The starting design is a nanobody of 125 residues, modelled against cytochrome c oxidase assembly factor 6 from the yeast family Pichiaceae. It lies across a helical surface of the target and pairs with a neighbouring strand.

Target sequence: MGLFFADKKSGEAPNRKSREQCWESRDIFFKCLDNIKVIDPLDPEKGQEIKKNCGKEDQQFQKDCVASWVKYFKQKRPFDKKKAKILKQAKDEGAEVIQMSGYRK

Starting design: DVQLVESGGGLVQAGGSLRLSCAASGFTDDTFYDYWGRQAPGKGREWVSGIFDDGLTIAYASSVKGRFTISRDNAKNTLYLQMNNLKPEDTALYYCAKIGYRPDSSGEYRPVDYWGQGTQVTVSS

In silico complex, binder last:
């Protein structure tokens, strides 16, 4: 399941430029979080650090994306980071990683 | 309450096979990552194999590659580890673990680790 704008009644044609702007601002904010080593942007104990170091990026991200997408991407980030870390560690240790296609169970 | 219960361990001769099961209860949704670890006497925990929530991304430690197979039956809420061609160095307490979803007081979902108590596997030479 992906995050998707399905509400055409918003009058907004969600145009391709608006979606690309949202994703770009998300990536800029998330790169800032990478630089300060914050994985979970919704961790209450990280709020001041995020505001101090990545506040502008967070504000632009929230401006460029609808609130539901901002919440979704912020909630998803710790899981994406954990998956990437698990897979990288496995590969670095010589583990066999298998990625199967979605047409099989 | 979330609960993970392993079974299927025991004493087996080298070259033999065992199938471990991990019955899960109390989860409301699928978990993000399900895995088996093991801890041999006097050693730290070792990750063995894991399967992600897409059911398509699977990883095996080099020490068990080609001998162990992880699988999951979502209808039975059960994770399996088929262990073939067992060796004395496979002797360990085997535990299943899951990384699940847990809403905090504000409803935000965060990764949470869960572990079973383990089942002993002893491989005699």
């Amino acid at each position: 399941m992906g995050l998707f704008f399905a509400d055409k009644k918003s009058g907004e044609a969600p145009n391709r430029k608006s979606r690309e702007q949202c994703w770009e601002s998300r990536d800029i904010f998330f790169k800032c979080l990478d630089n300060i080593k914050v994985i979970d942007p919704l961790d209450p104990e990280k709020g001041q650090e995020i505001k101090k170091n990545c506040g502008k990026e967070d504000q632009q991200f929230q401006k460029d994306c609808v609130a539901s997408w901002v919440k979704y991407f912020k909630q998803k980030r710790p899981f994406d980071k954990k998956k990437a870390k698990i897979l990288k560690q496995a590969k670095d240790e010589g583990a066999e990683v298998i990625q199967m296609s979605g047409y099989r169970k | 309450d979330v609960q993970l219960v392993e079974s299927g361990g025991g004493l087996v001769q080298a070259g033999g096979s065992l199938r471990l099961s991990c019955a899960a209860s109390g989860f409301t949704d699928d978990t993000f990552y399900d895995y088996w670890g093991r801890q041999a006497p006097g050693k730290g925990r070792e990750w063995v194999s894991g399967i992600f929530d897409d059911g398509l991304t699977i990883a095996y430690a080099s020490s068990v590659k080609g001998r162990f197979t992880i699988s999951r039956d979502n209808a039975k809420n059960t994770l399996y580890l088929q262990m073939n061609n067992l060796k004395p160095e496979d002797t360990a307490l085997y535990y299943c673990a899951k990384i699940g979803y847990r809403p905090d007081s504000s409803g935000e979902y965060r990764p949470v680790d869960y572990w079973g108590q383990g089942t002993q596997v002893t491989v005699s030479s």

Residues are numbered sequentially along each chain, without an antibody numbering scheme. All structures and effects on binding come from a computational prediction, and none is measured.

The binder's Phe32 and Tyr33 in CDR1, Phe52 in CDR2, and Tyr101 and Pro111 in CDR3 cover the target helix from Phe79 to Leu87, where binder Asp54 forms a salt bridge with target Lys83. Binder Leu56, Ile58 and Tyr60 make backbone hydrogen bonds with target Met100, Ile98 and Glu96, and CDR3 also reaches the target's Leu42 loop. Each mutant is built on the running best, initially this design, and compared with it. All substitutions are in the binder.

Problem. In CDR2, Gly55 grazes target Met100, and Ala59 grazes target Glu96 and Val97. What does Gly55→Leu + Ala59→Arg do?

Solution. The mutant is predicted to bind worse and is set aside. It has no reliable pose. Larger side chains may crowd the paired strands, but neither substitution can be blamed separately.

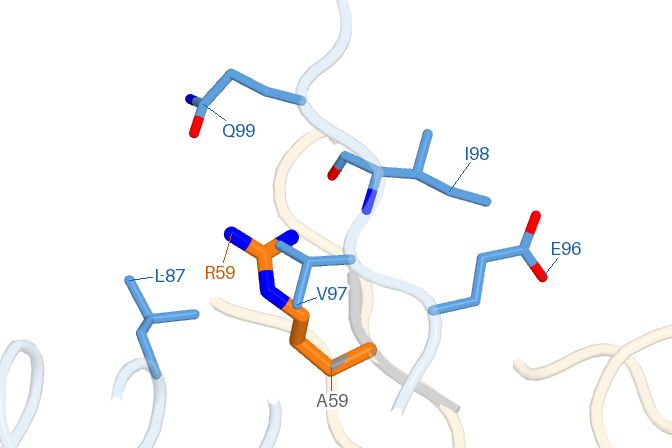
Ala59→Arg laid onto the earlier pose, with the old side chain gray, the new one orange, and target residues including Glu96 and Val97 blue. Each close-up shows one of several predicted models, with close polar atoms joined by dashes; the discussion ignores those that don't recur across predictions.

Problem. Besides its backbone bond, Leu56 lies against target Met100, Ser101 and Gly102, while Pro111 rests on target Phe79. How does Leu56→Gly + Pro111→Leu fare?

Solution. It comes out behind in the prediction, and the start remains the running best. The model cannot place it with confidence, so lost leucine packing and a less rigid CDR3 are only possible explanations.

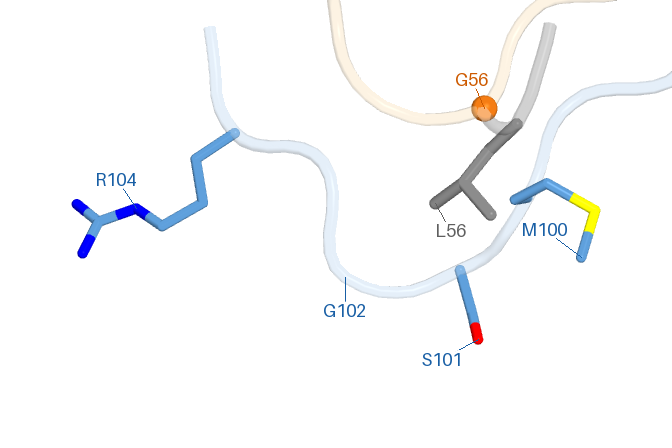
Leu56→Gly beside target Met100, Ser101 and Gly102.

Problem. Arg110 in CDR3 donates a hydrogen bond to the backbone of target Leu42. What follows from Arg110→Lys?

Solution. Predicted binding is about the same, so Arg110 stays. The lysine forms a salt bridge with target Asp40, and binder Tyr101 gains contact with target Leu3. One polar interaction seems to stand in for another.

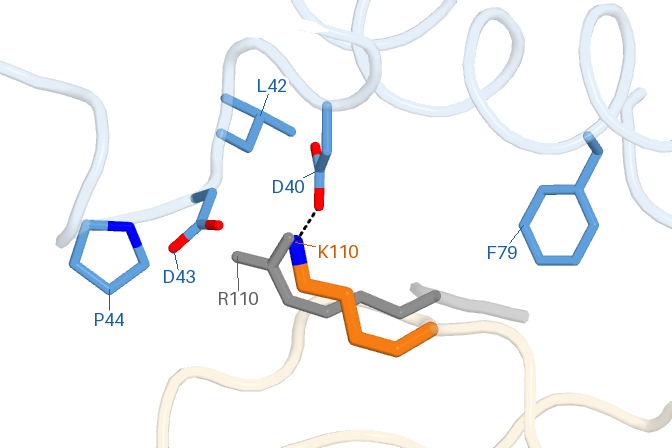
Arg110→Lys near target Asp40, Leu42 and Asp43.

Problem. Phe32 sits against target Phe79 and Lys83, and Leu56 against the target's Met100 loop. What is the effect of Phe32→Tyr + Leu56→Ile?

Solution. The result is a predicted loss, and neither substitution is kept. One adds a hydroxyl and the other moves a branch closer to the backbone, but without a dependable pose the contacts cannot say which matters.

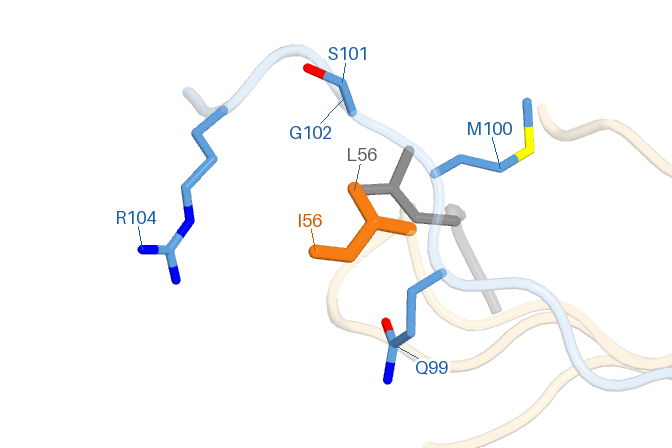
Leu56→Ile with target Gln99, Met100 and Ser101.

Problem. Phe52 covers target Lys83, Ile86 and Leu87, while Leu56 meets target Met100 through both backbone and side chain. Where does Phe52→Ile + Leu56→Asn land?

Solution. The pair is predicted to weaken binding and is dropped. Its placement is uncertain. Both substitutions reduce nonpolar surface, which could loosen the packing.

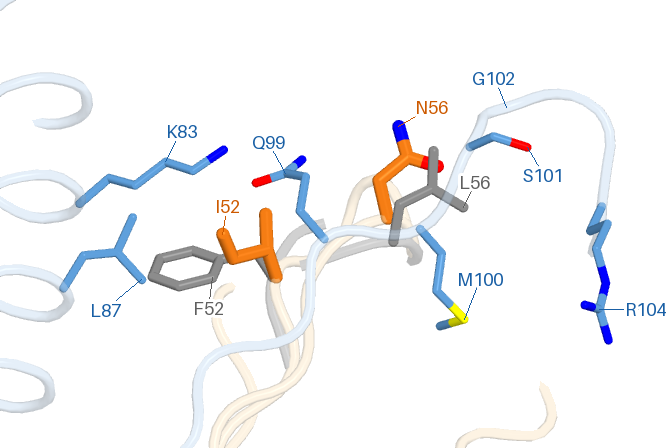
Phe52→Ile + Leu56→Asn laid onto the earlier pose, near target Lys83, Leu87 and Met100.

Problem. Glu108 in CDR3 touches target Leu42 and hydrogen-bonds to target Gln75, and Leu56 lies along the target's Met100 loop. What happens with Leu56→Gly + Glu108→Arg?

Solution. This mutant comes out ahead in the prediction and becomes the running best. Arg108 forms salt bridges with target Asp40 and Asp43 while still touching Leu42, and Gly56 keeps only the backbone bond. Binder Tyr109 and Pro111 gain contacts with target Phe4 and Lys82, respectively. Replacing a negative charge with a positive one beside an acidic loop is the likely benefit, although that substitution is not tested alone.

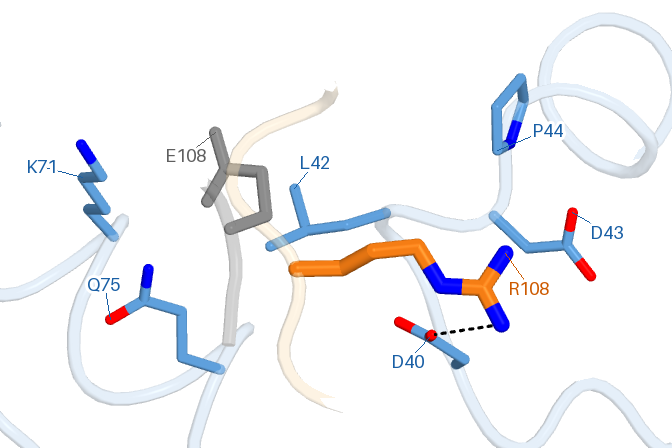
Glu108→Arg among target Asp40, Leu42, Asp43 and Gln75.

Problem. In the new running best, Thr57 in CDR2 hydrogen-bonds to target Lys83 and nestles against it and Leu87. The backbone of Gly107 in CDR3 bonds to target Gln75. How does Thr57→Asn + Gly107→Ser compare?

Solution. It is predicted to bind far worse and is discarded. No trustworthy pose emerges. Threonine's branched shape may suit the helix, or CDR3 may need a backbone conformation that glycine adopts more easily.

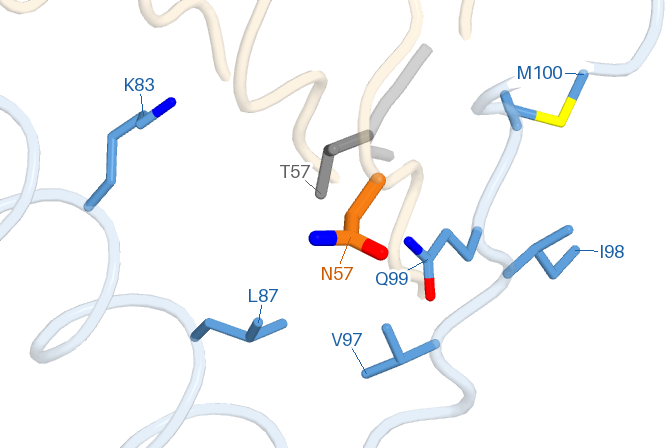
Thr57→Asn near target Lys83, Leu87 and Gln99.

Problem. Phe32 now touches target Phe79, Lys82 and Lys83, and Phe52 touches target Lys83, Ile86 and Leu87. What comes of Phe32→Arg + Phe52→Trp?

Solution. A large predicted loss leaves the running best unchanged. The pose is unresolved, but arginine would bring positive charge near the target's lysines, and tryptophan may be too bulky for its site.

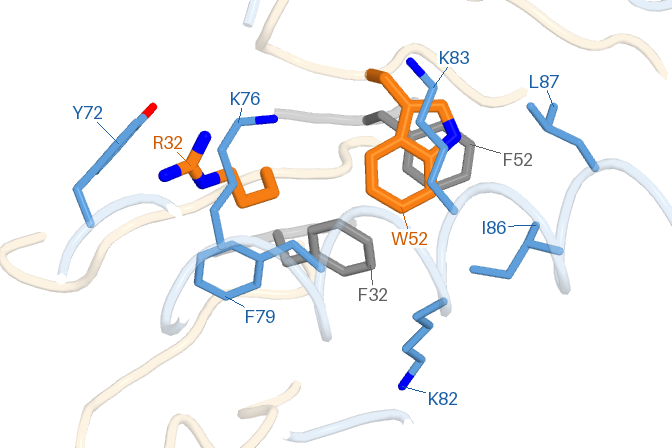
Phe32→Arg + Phe52→Trp facing target Phe79, Lys82, Lys83 and Ile86.

Problem. Gly56 bonds to the backbone of target Met100, and Ile99 in CDR3 leans on target Lys82. What does Gly56→Asp + Ile99→Pro do?

Solution. It is predicted to diminish binding sharply and is not kept. Asp56 retains the backbone bond and adds a salt bridge with target Arg104, while Pro99 meets target Phe79. However, the pose shifts, rearranging the CDR1 contacts and breaking the salt bridges from binder Asp54 to target Lys83 and from binder Arg108 to target Asp40. The new contacts apparently fail to repay that disruption.

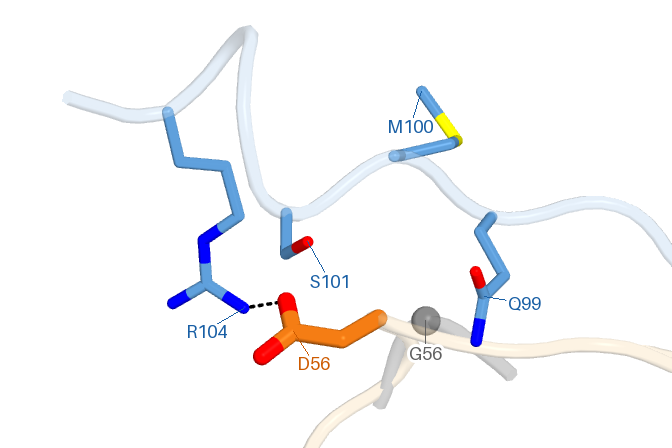
Gly56→Asp beside target Met100, Ser101 and Arg104.

Problem. Ala59 makes only glancing contact with target Glu96 and Val97. How does Ala59→Asn fare on its own?

Solution. It falls far behind in the prediction, so alanine stays. The mutant cannot be placed reliably. Position 59 lies between strand-pairing residues and probably has little room, which would also fit the earlier loss involving arginine there.

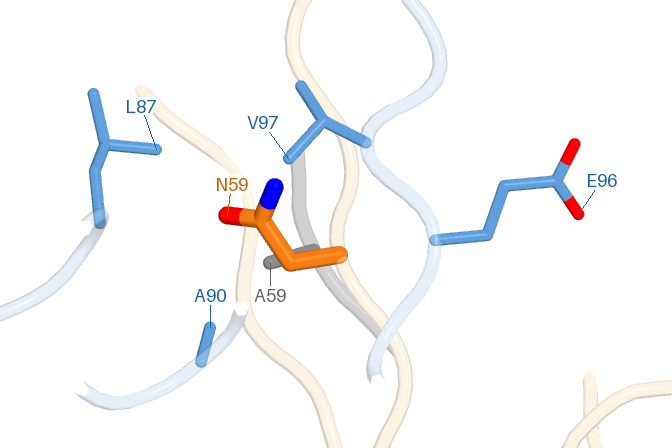
Ala59→Asn near target Leu87, Ala90, Glu96 and Val97.

Problem. Gly100 in CDR3 just brushes target Phe79. What is the effect of Gly100→Val?

Solution. The substitution is predicted to strengthen binding and joins the running best. Valine also only brushes Phe79, so the contacts do not explain the gain. It may restrict the loop's flexibility in a useful way.

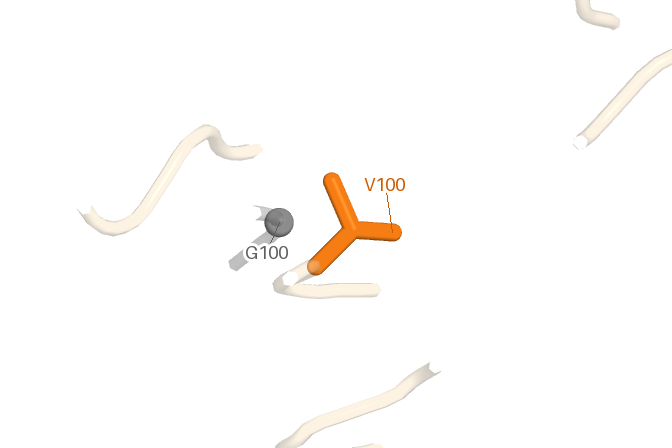
Gly100→Val, with no target residue close enough to be drawn.

Problem. Gly56 holds its backbone bond to target Met100, and Tyr101 now contacts target Phe4, Phe5 and Phe79. Where does Gly56→Leu + Tyr101→Arg land?

Solution. It gives a predicted gain, and both substitutions are carried forward. The restored Leu56 adds side-chain packing against target Met100, while Arg101 retains only the contact with target Phe79. The leucine packing could help, as could arginine's ability to lie against an aromatic ring, but their shares are not separated.

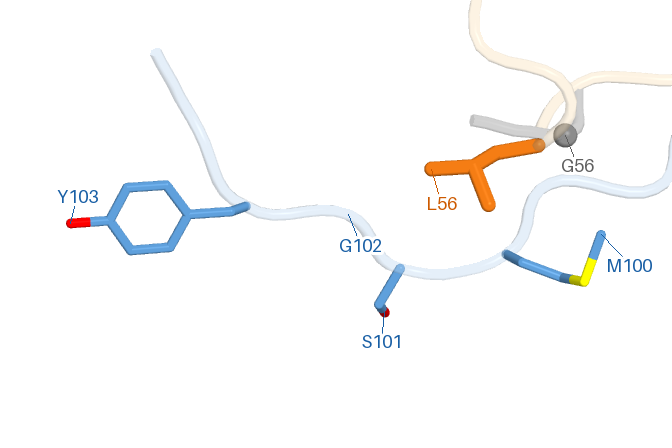
Gly56→Leu with target Met100, Ser101, Gly102 and Tyr103.

Problem. Phe32 and Phe52 together cover the target helix from Phe79 to Leu87, and both touch its Lys83. What follows from Phe32→Arg + Phe52→Asp?

Solution. The mutant is predicted to bind much worse, and both rings stay. No convincing pose is found. Although aspartate might pair with a lysine, this patch probably needs nonpolar cover that charged groups supply poorly.

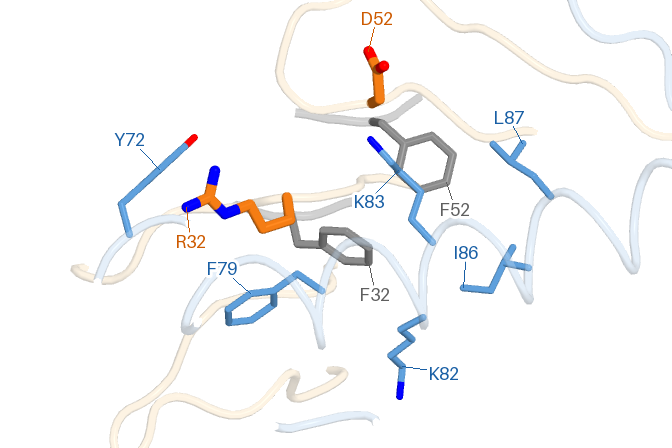
Phe32→Arg + Phe52→Asp opposite target Phe79, Lys83, Ile86 and Leu87.

Problem. Phe52 lies on target Lys83, Ile86 and Leu87, and Arg101 on target Phe79. How does Phe52→Ile + Arg101→Lys compare?

Solution. It comes out far behind in the prediction and is dropped. Lys101 still touches target Phe79, but Ile52 does not reach target Ile86, and binder Thr57 loses its hydrogen bond and packing with target Lys83. These changes suggest that the smaller residue at 52 supports this patch less well.

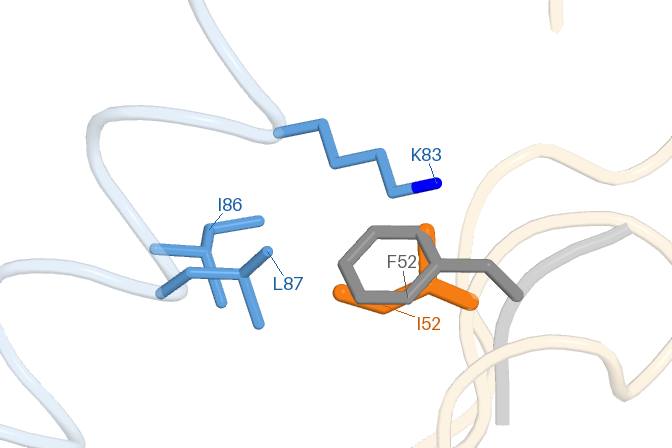
Phe52→Ile against target Lys83, Ile86 and Leu87.

Problem. Leu56 contacts target Met100, and Tyr109 in CDR3 rests against target Gln75 and Phe79. What happens with Leu56→Gly + Tyr109→Leu?

Solution. The prediction is essentially level, so the running best stands. Leu109 touches the same partners and Gly56 keeps the backbone bond, though packing on target Met100 disappears, as does binder Thr57's contact with target Gln99. Unless opposing effects cancel, neither original side chain appears essential.

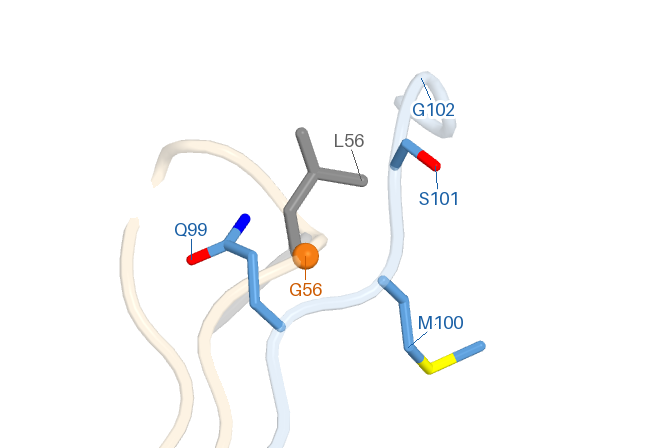
Leu56→Gly near target Gln99, Met100 and Ser101.

Problem. Arg101 lies against target Phe79. What does Arg101→Lys do alone?

Solution. Predicted binding hardly changes, and arginine is retained. Lysine makes the same contact, so either long, positive side chain seems to serve. This points to Phe52→Ile as the main cause of the large loss when the two were combined.

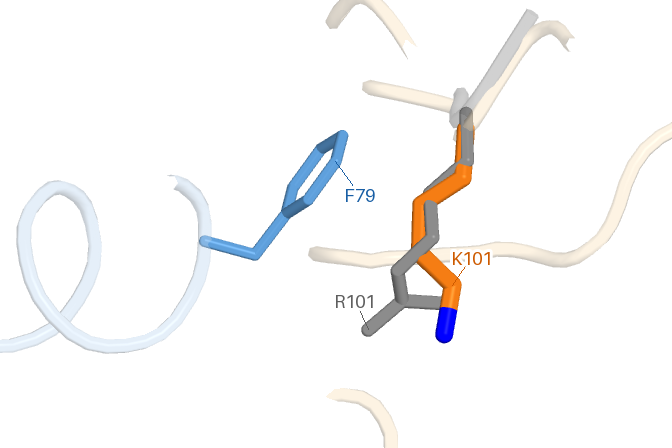
Arg101→Lys beside target Phe79.

Problem. Gly55 lightly touches target Met100, while Arg101 meets target Phe79. How does Gly55→Gln + Arg101→Leu fare?

Solution. The pair is predicted to weaken binding greatly and is set aside. Both new residues keep the old contacts, which therefore offer no explanation. The CDR2 turn may need glycine, consistent with the earlier loss involving Leu55, or losing the charge at 101 may matter.

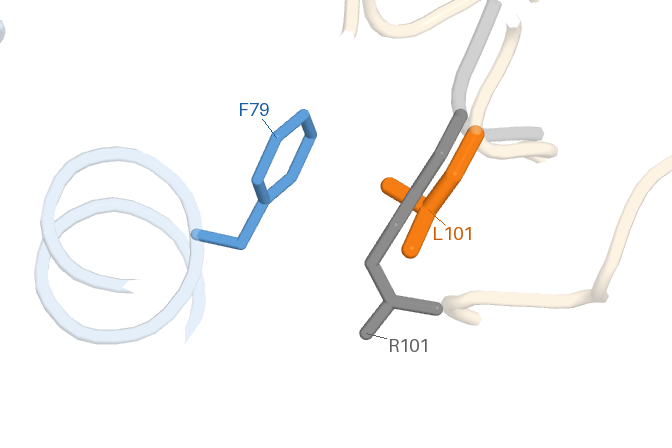
Arg101→Leu beside target Phe79.

Problem. Phe32 meets target Phe79, Lys82 and Lys83, and Phe52 meets target Lys83, Ile86 and Leu87. What comes of Phe32→Gln + Phe52→Tyr?

Solution. The predicted loss is large, and neither substitution is kept. With no secure pose, the reason is an inference: removing one ring and adding a hydroxyl to the other may make this face too polar.

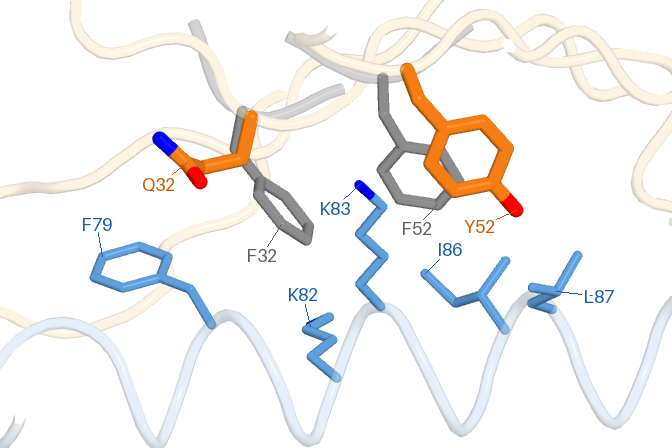
Phe32→Gln + Phe52→Tyr with target Phe79, Lys82, Lys83, Ile86 and Leu87.

The overall best differs from the start by Gly100→Val + Tyr101→Arg + Glu108→Arg. It is predicted to bind far better than the start, and its interface is modelled with confidence.

Final design: DVQLVESGGGLVQAGGSLRLSCAASGFTDDTFYDYWGRQAPGKGREWVSGIFDDGLTIAYASSVKGRFTISRDNAKNTLYLQMNNLKPEDTALYYCAKIVRRPDSSGRYRPVDYWGQGTQVTVSS

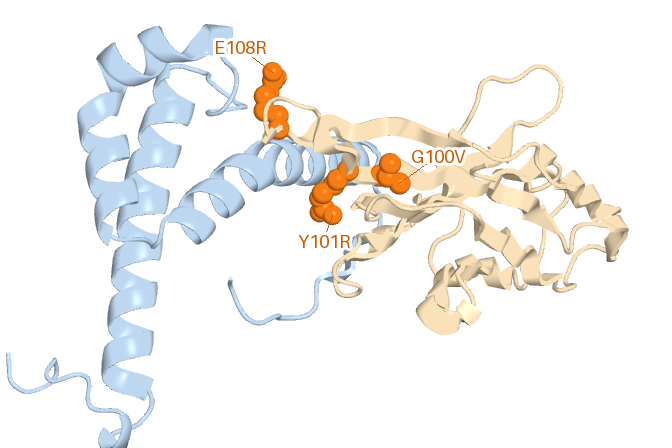
The whole final complex, with the target pale blue, the binder pale orange, and the side chains that differ from the start as orange spheres.

Against this target, the predictions favor nonpolar cover for the helix bearing Phe79, Lys82, Lys83, Ile86 and Leu87. Binder Phe32 and Phe52 supply it, supported by Asp54 and Thr57 at target Lys83. Every mutant that replaces either phenylalanine comes out behind, although all carry a second substitution and the evidence is clearest for position 52.

Along the target strand and its adjoining loop, the predictions favor backbone pairing through binder positions 56, 58 and 60, with a small alanine at 59 and probably glycine at 55. Either leucine or glycine can serve at 56. In CDR3, they favor arginine at 108 facing the target's acidic Asp40 and Asp43 loop, valine at 100, and arginine or lysine at 101 against target Phe79. Positions 109 and 110 appear to tolerate leucine and lysine, respectively.

The changes to avoid, by these predictions, are charged or polar replacements for the two phenylalanines, larger side chains at 59, and new contacts that come with a shifted pose and broken salt bridges. Binder Thr57, Ile99, Gly107 and Pro111 are also safest left alone, though each is altered only as part of a pair.